# Edits to a nanobody directed at a sigma-70 region 4 domain protein

The chemical problem at this site was to cover a patch where greasy side chains lay among polar and charged groups, on two helical stretches and adjoining loops. The target was an RNA polymerase sigma-70 region 4 domain-containing protein from Methanobrevibacter sp., and the binder was a nanobody. All structures and binding effects described here were computed, with none measured.

Target sequence: MEYRKILINSGLSVFEMSDLIDSWIFSERDRFLLKRILLDSISYEKVSEEIGLSVRQTKRAAIKGMKILLDHIET

Starting nanobody: QVQLVESGGGLVQPGGSLRLSCAASGFTFIVFSMNWYRQVPGQGLEWVTSIGVLEKTKYADSVKGRFTVSRDNPKSTVSLQMNSLKPEDTGVYYCMAQHLIFSGIQHWGQGTQVTVSS

Residues were numbered sequentially along each chain, without an antibody numbering scheme. Each variant was built from and compared with the template, the best design up to that point.

## 1. L54V+E55V+L100K

In the binder's CDR2 loop, Leu54 lay against target Tyr3, Leu70 and Asp71, and Glu55 against Met1. Leu100 in CDR3 touched target Ile73 and Glu74. The three edits together were predicted to weaken binding sharply, and no reliable pose emerged. Shortening one leucine and replacing another with a charged residue may have cost hydrophobic contact, but the effects could not be separated.

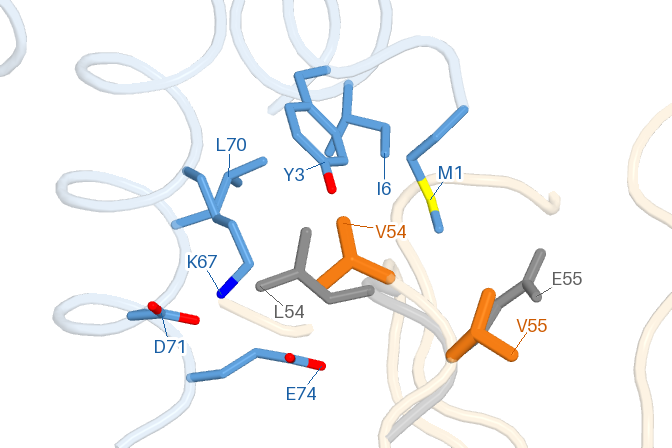
L54V and E55V overlaid on the template's pose near target Met1, Tyr3, Leu70 and Asp71, with old side chains gray, new ones orange and target residues blue. Throughout, dashed lines are the polar contacts of just the one model drawn; only those that persist from model to model count as bonds in the text.

## 2. H99N

His99 in CDR3 only grazed target Ser10. Asparagine here was predicted to weaken binding greatly, leaving the binder's placement uncertain. So slight a contact did not explain the loss, although the histidine may have helped to shape the loop.

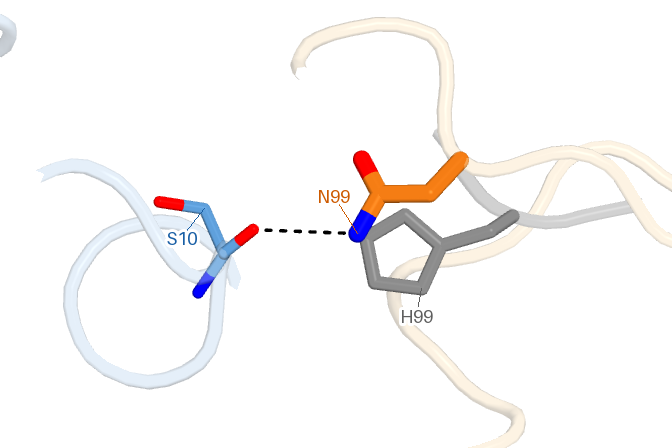
H99N beside target Ser10.

## 3. T28I

Thr28 in CDR1 made marginal contact with target Asn9. The edit left predicted binding essentially unchanged and was not kept. Isoleucine rested more fully against Asn9, but extra nonpolar contact with this polar residue apparently offered little.

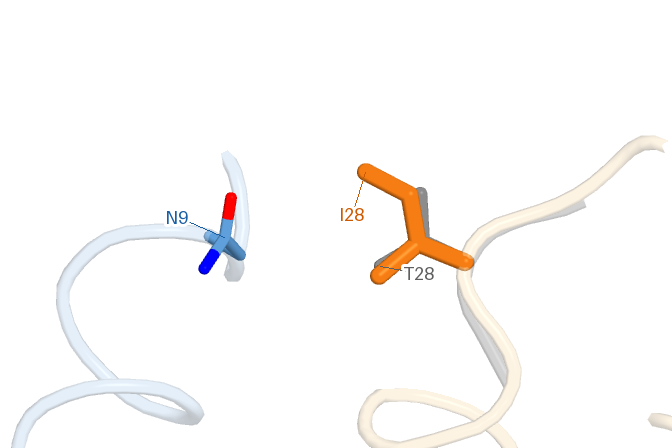
T28I beside target Asn9.

## 4. M34F

Met34 in CDR1 had no persistent contact with the target. Binding was predicted to stay about the same with phenylalanine, and the template was retained. Phe34 also stayed clear of the target. Binder Ser33 lost its hydrogen bond to target Glu74, which suggested that this bond was dispensable.

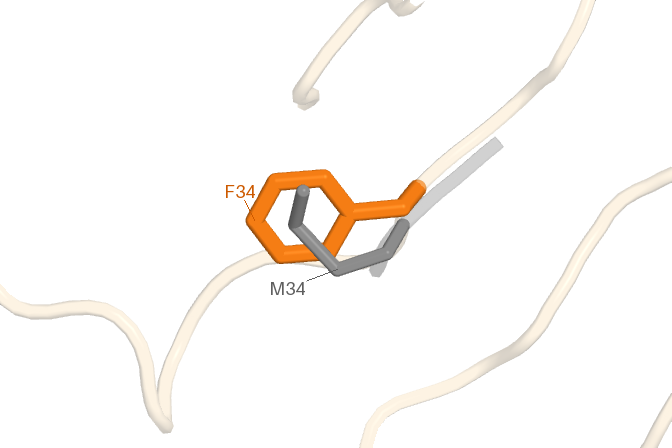
M34F, with no target residue near enough to draw.

## 5. V31Y

Val31 in CDR1 sat against target Ile6 and Asn9. Tyrosine was predicted to weaken binding severely, and the variant could not be placed with confidence. The spot probably suited a compact nonpolar side chain better than a long ring with a polar tip.

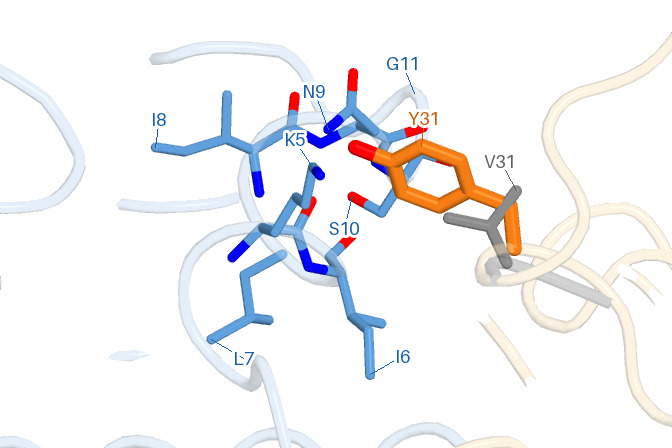
V31Y overlaid on the template's pose near target Ile6, Asn9 and Ser10.

## 6. E55G+I101R+G104E

Binder Glu55 touched target Met1, and Ile101 in CDR3 covered Ser10, Leu12 and Ile73. Gly104 had no lasting target contact. A large weakening of binding was predicted for the combination, with no dependable pose. Arginine may have suited the largely nonpolar patch poorly, while removing one glycine and adding another could have altered both loops. No single edit could be blamed.

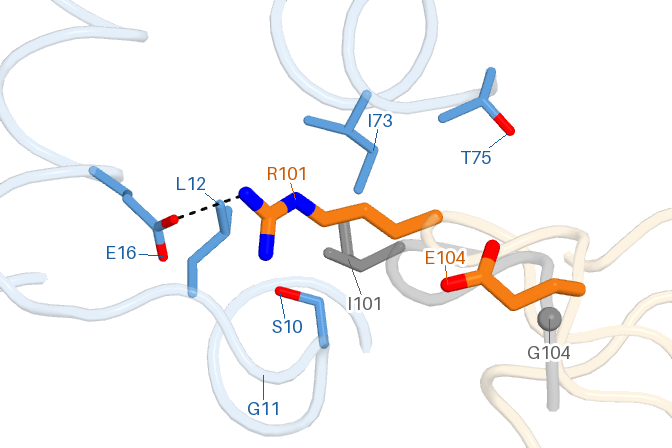
I101R and G104E near target Ser10, Leu12, Glu16 and Ile73.

## 7. T28I+K56R+I101V

In the template, Thr28 brushed target Asn9, Lys56 in CDR2 made no consistent contact, and Ile101 touched Ser10, Leu12 and Ile73. This variant was predicted to strengthen binding and became the template, with all three edits carried forward.

Arg56 formed a salt bridge with target Asp71, although it also approached the like-charged Lys67. Val101 kept Ser10 and Leu12 but no longer packed against Ile73, and Ile28 only brushed Asn9. Since T28I alone had been neutral, the salt bridge was a plausible source of the gain, arginine's broad charged head being well suited to a carboxylate. Its contribution was not isolated, however.

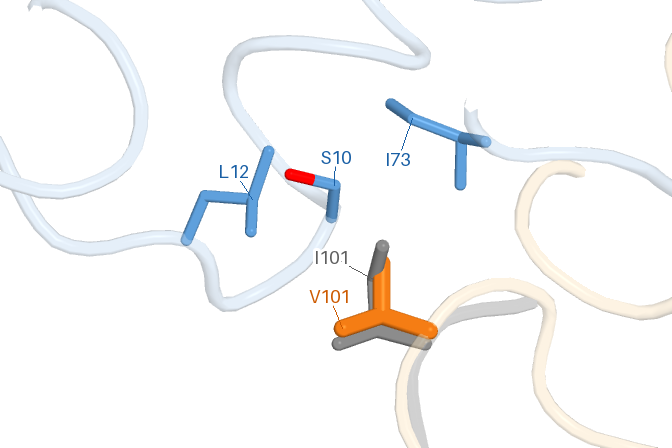
I101V near target Ser10, Leu12 and Ile73.

## 8. K58L

Lys58 in CDR2 did not regularly touch the target. Leucine was predicted to weaken binding markedly. It made no stable contact either, but the binder adopted a different pose. Direct contacts did not account for this result.

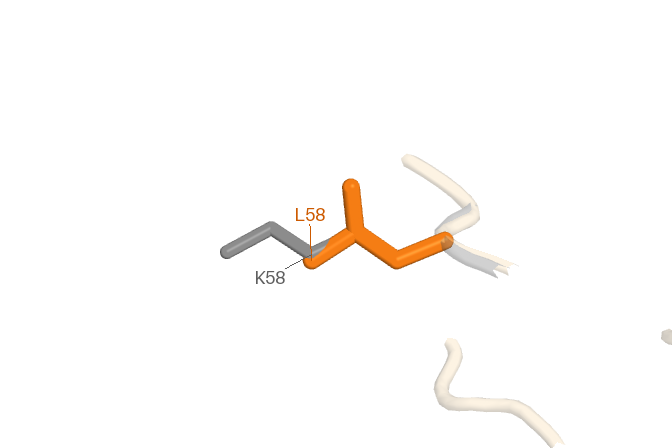
K58L with the earlier binder overlaid on the new pose, and no target residue near enough to draw.

## 9. I28P+R56Y+F102S

Binder Ile28 grazed target Asn9, Arg56 paired with Asp71, and Phe102 in CDR3 lay over Gly11. These edits were predicted to weaken binding greatly and yielded no trustworthy pose. Tyrosine could not supply a salt bridge, serine offered little surface to cover the glycine, and proline restricted the backbone. Any of these changes might have contributed.

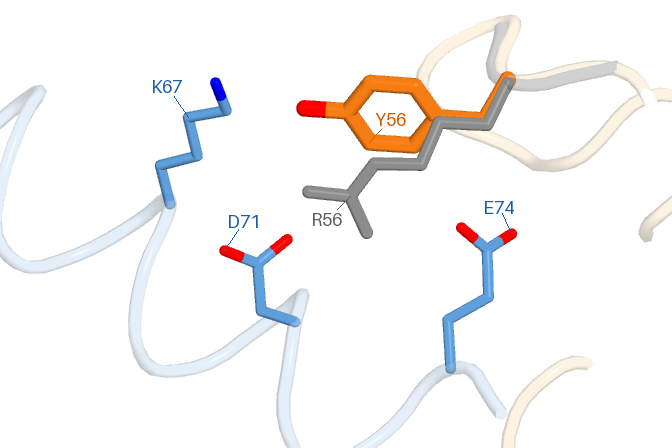
R56Y overlaid on the template's pose near target Lys67, Asp71 and Glu74.

## 10. V31Q

Binder Val31 still rested on target Ile6 and Asn9. With glutamine, binding was predicted to weaken substantially, and the pose was unresolved. Glutamine and tyrosine were both longer and more polar than valine, so the two results together pointed to a preference for a small hydrophobic residue.

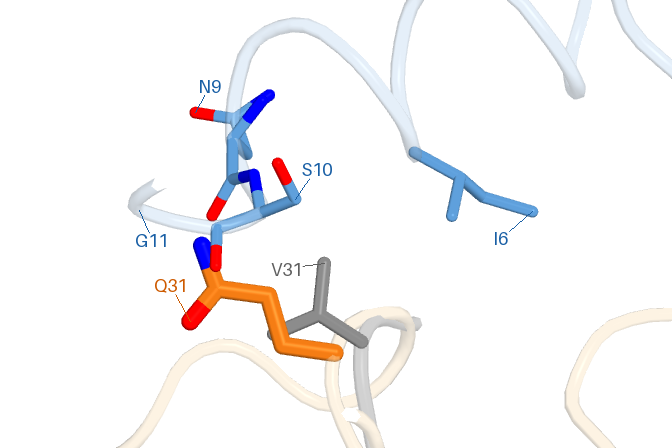
V31Q overlaid on the template's pose near target Ile6, Asn9 and Ser10.

## 11. L100F

Binder Leu100 contacted target Ile73 and Glu74. Phenylalanine was predicted to strengthen binding, and the edit entered the template.

Phe100 kept Ile73, gave up Glu74 and reached Ile6, Ser10 and Leu70, while binder Val101 lost its packing against Leu12. The ring thus bridged hydrophobic residues from both helical stretches. Fuller coverage of this nonpolar surface probably outweighed the lost contacts.

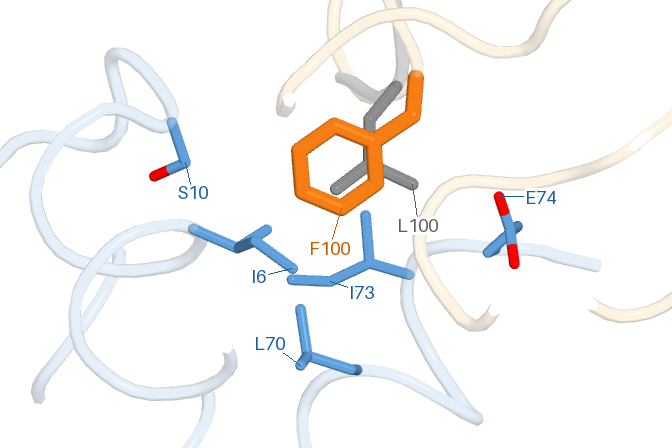
L100F among target Ile6, Ser10, Leu70, Ile73 and Glu74.

## 12. L54Y

Binder Leu54 lay against target Tyr3, Leu70 and Asp71 and made a backbone hydrogen bond with Glu74. The edit was predicted to weaken binding sharply, with no credible pose. A rigid tyrosine ring may have been too large or the wrong shape for the space that leucine filled.

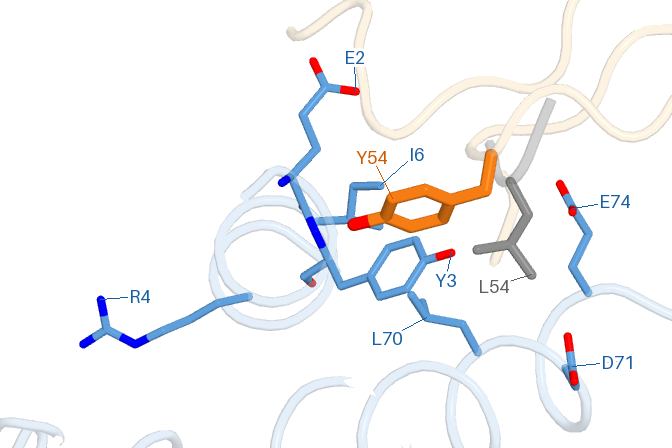
L54Y overlaid on the template's pose near target Tyr3, Leu70, Asp71 and Glu74.

## 13. S103R

Ser103 in CDR3 had no sustained contact with the target. Arginine here was predicted to strengthen binding and was carried into the template. Arg103 formed no lasting contact either, so the modelled interface left the gain unexplained.

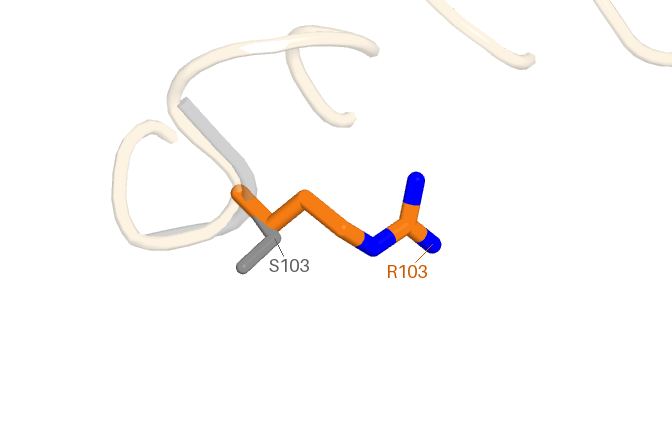
S103R, with no target residue near enough to draw.

## 14. I30Q

Ile30 in CDR1 packed against target Lys5 and Ile6. A pronounced weakening of binding was predicted for glutamine. Gln30 touched the same two residues, but binder Ile28 lost its contact with Asn9. A polar amide was probably a poorer partner for Ile6 and the hydrocarbon stem of Lys5, even though it reached the same neighbors.

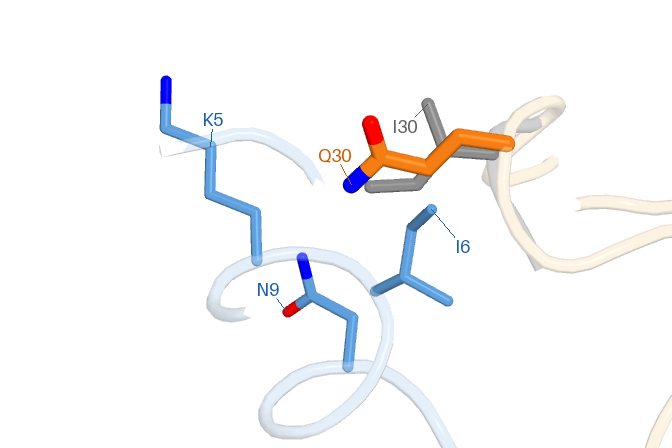
I30Q near target Lys5, Ile6 and Asn9.

## 15. V53T+L54Y+F102W

Val53 in CDR2 made a backbone hydrogen bond with target Glu74. Binder Leu54 touched Tyr3, Leu70 and Asp71, and Phe102 covered Gly11. The set was predicted to weaken binding heavily, and no pose could be assigned reliably. L54Y had caused a large loss alone and may have sufficed here, so little could be concluded about the other two edits.

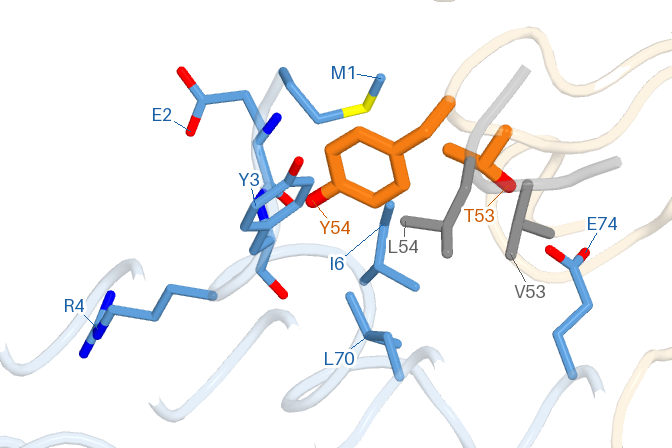
L54Y and V53T overlaid on the template's pose near target Tyr3, Ile6, Leu70 and Glu74.

## 16. V101R

Binder Val101 now made only light contact with target Ser10, Leu12 and Ile73. Arginine was predicted to weaken binding greatly.

Arg101 nevertheless packed against Ser10 and Leu12 and hydrogen-bonded to the backbone of Ser10 and Gly11. Binder Val53 and Phe100 also gained contact with Glu74. These additions did not explain the loss. Stripping water from a charged group beside Leu12 may have cost more than the new bonds returned, an inference consistent with variant 6.

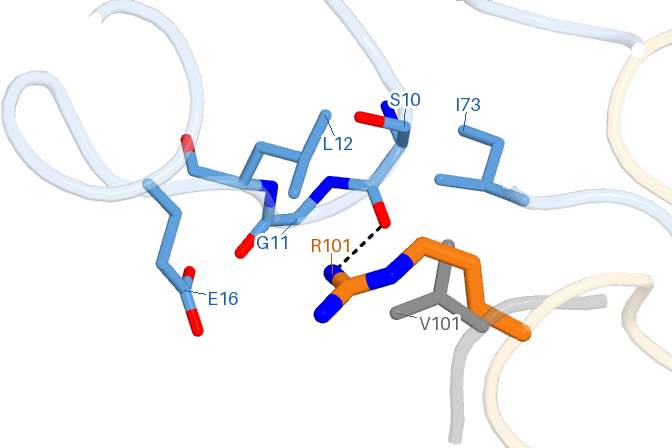
V101R near target Ser10, Gly11, Leu12 and Ile73.

## The final design and what the target favored

Variant 13 was the best design overall, carrying T28I+K56R+L100F+I101V+S103R. It was predicted to bind far more strongly than the starting nanobody, and its modelled interface was moderately confident.

Final nanobody: QVQLVESGGGLVQPGGSLRLSCAASGFIFIVFSMNWYRQVPGQGLEWVTSIGVLERTKYADSVKGRFTVSRDNPKSTVSLQMNSLKPEDTGVYYCMAQHFVFRGIQHWGQGTQVTVSS

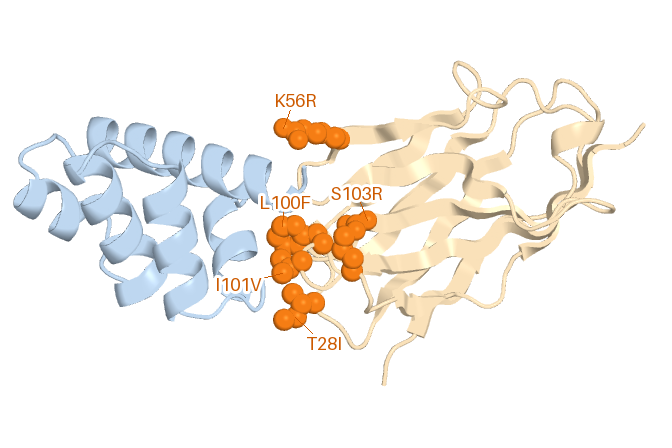
The final complex, with the target pale blue, the binder pale orange and side chains that differ from the start as orange spheres.

The predictions favored a hydrophobic center with closely matched shapes. Binder position 100 did best with phenylalanine spanning target Ile6, Ser10, Leu70 and Ile73. Aliphatic residues were preferred around it: Ile30 on target Lys5 and Ile6, compact Val31 on Ile6 and Asn9, and Leu54 on Tyr3, Leu70 and Asp71.

At the margins, the favored design paired binder Arg56 with target Asp71, laid Phe102 over Gly11 and Glu55 against Met1, and kept the Val53 backbone hydrogen bond with Glu74. None of these positions was tested alone. Position 28 accepted threonine or isoleucine, and position 101 accepted isoleucine or valine. His99, Lys58 and Arg103 were also preferred, for reasons their contacts did not reveal.

The predictions argued against glutamine at binder positions 30 and 31, tyrosine at 31 and 54, and arginine at 101. They favored keeping the residues that cover the target's hydrophobic surface nonpolar, even where a charged replacement offered extra hydrogen bonds.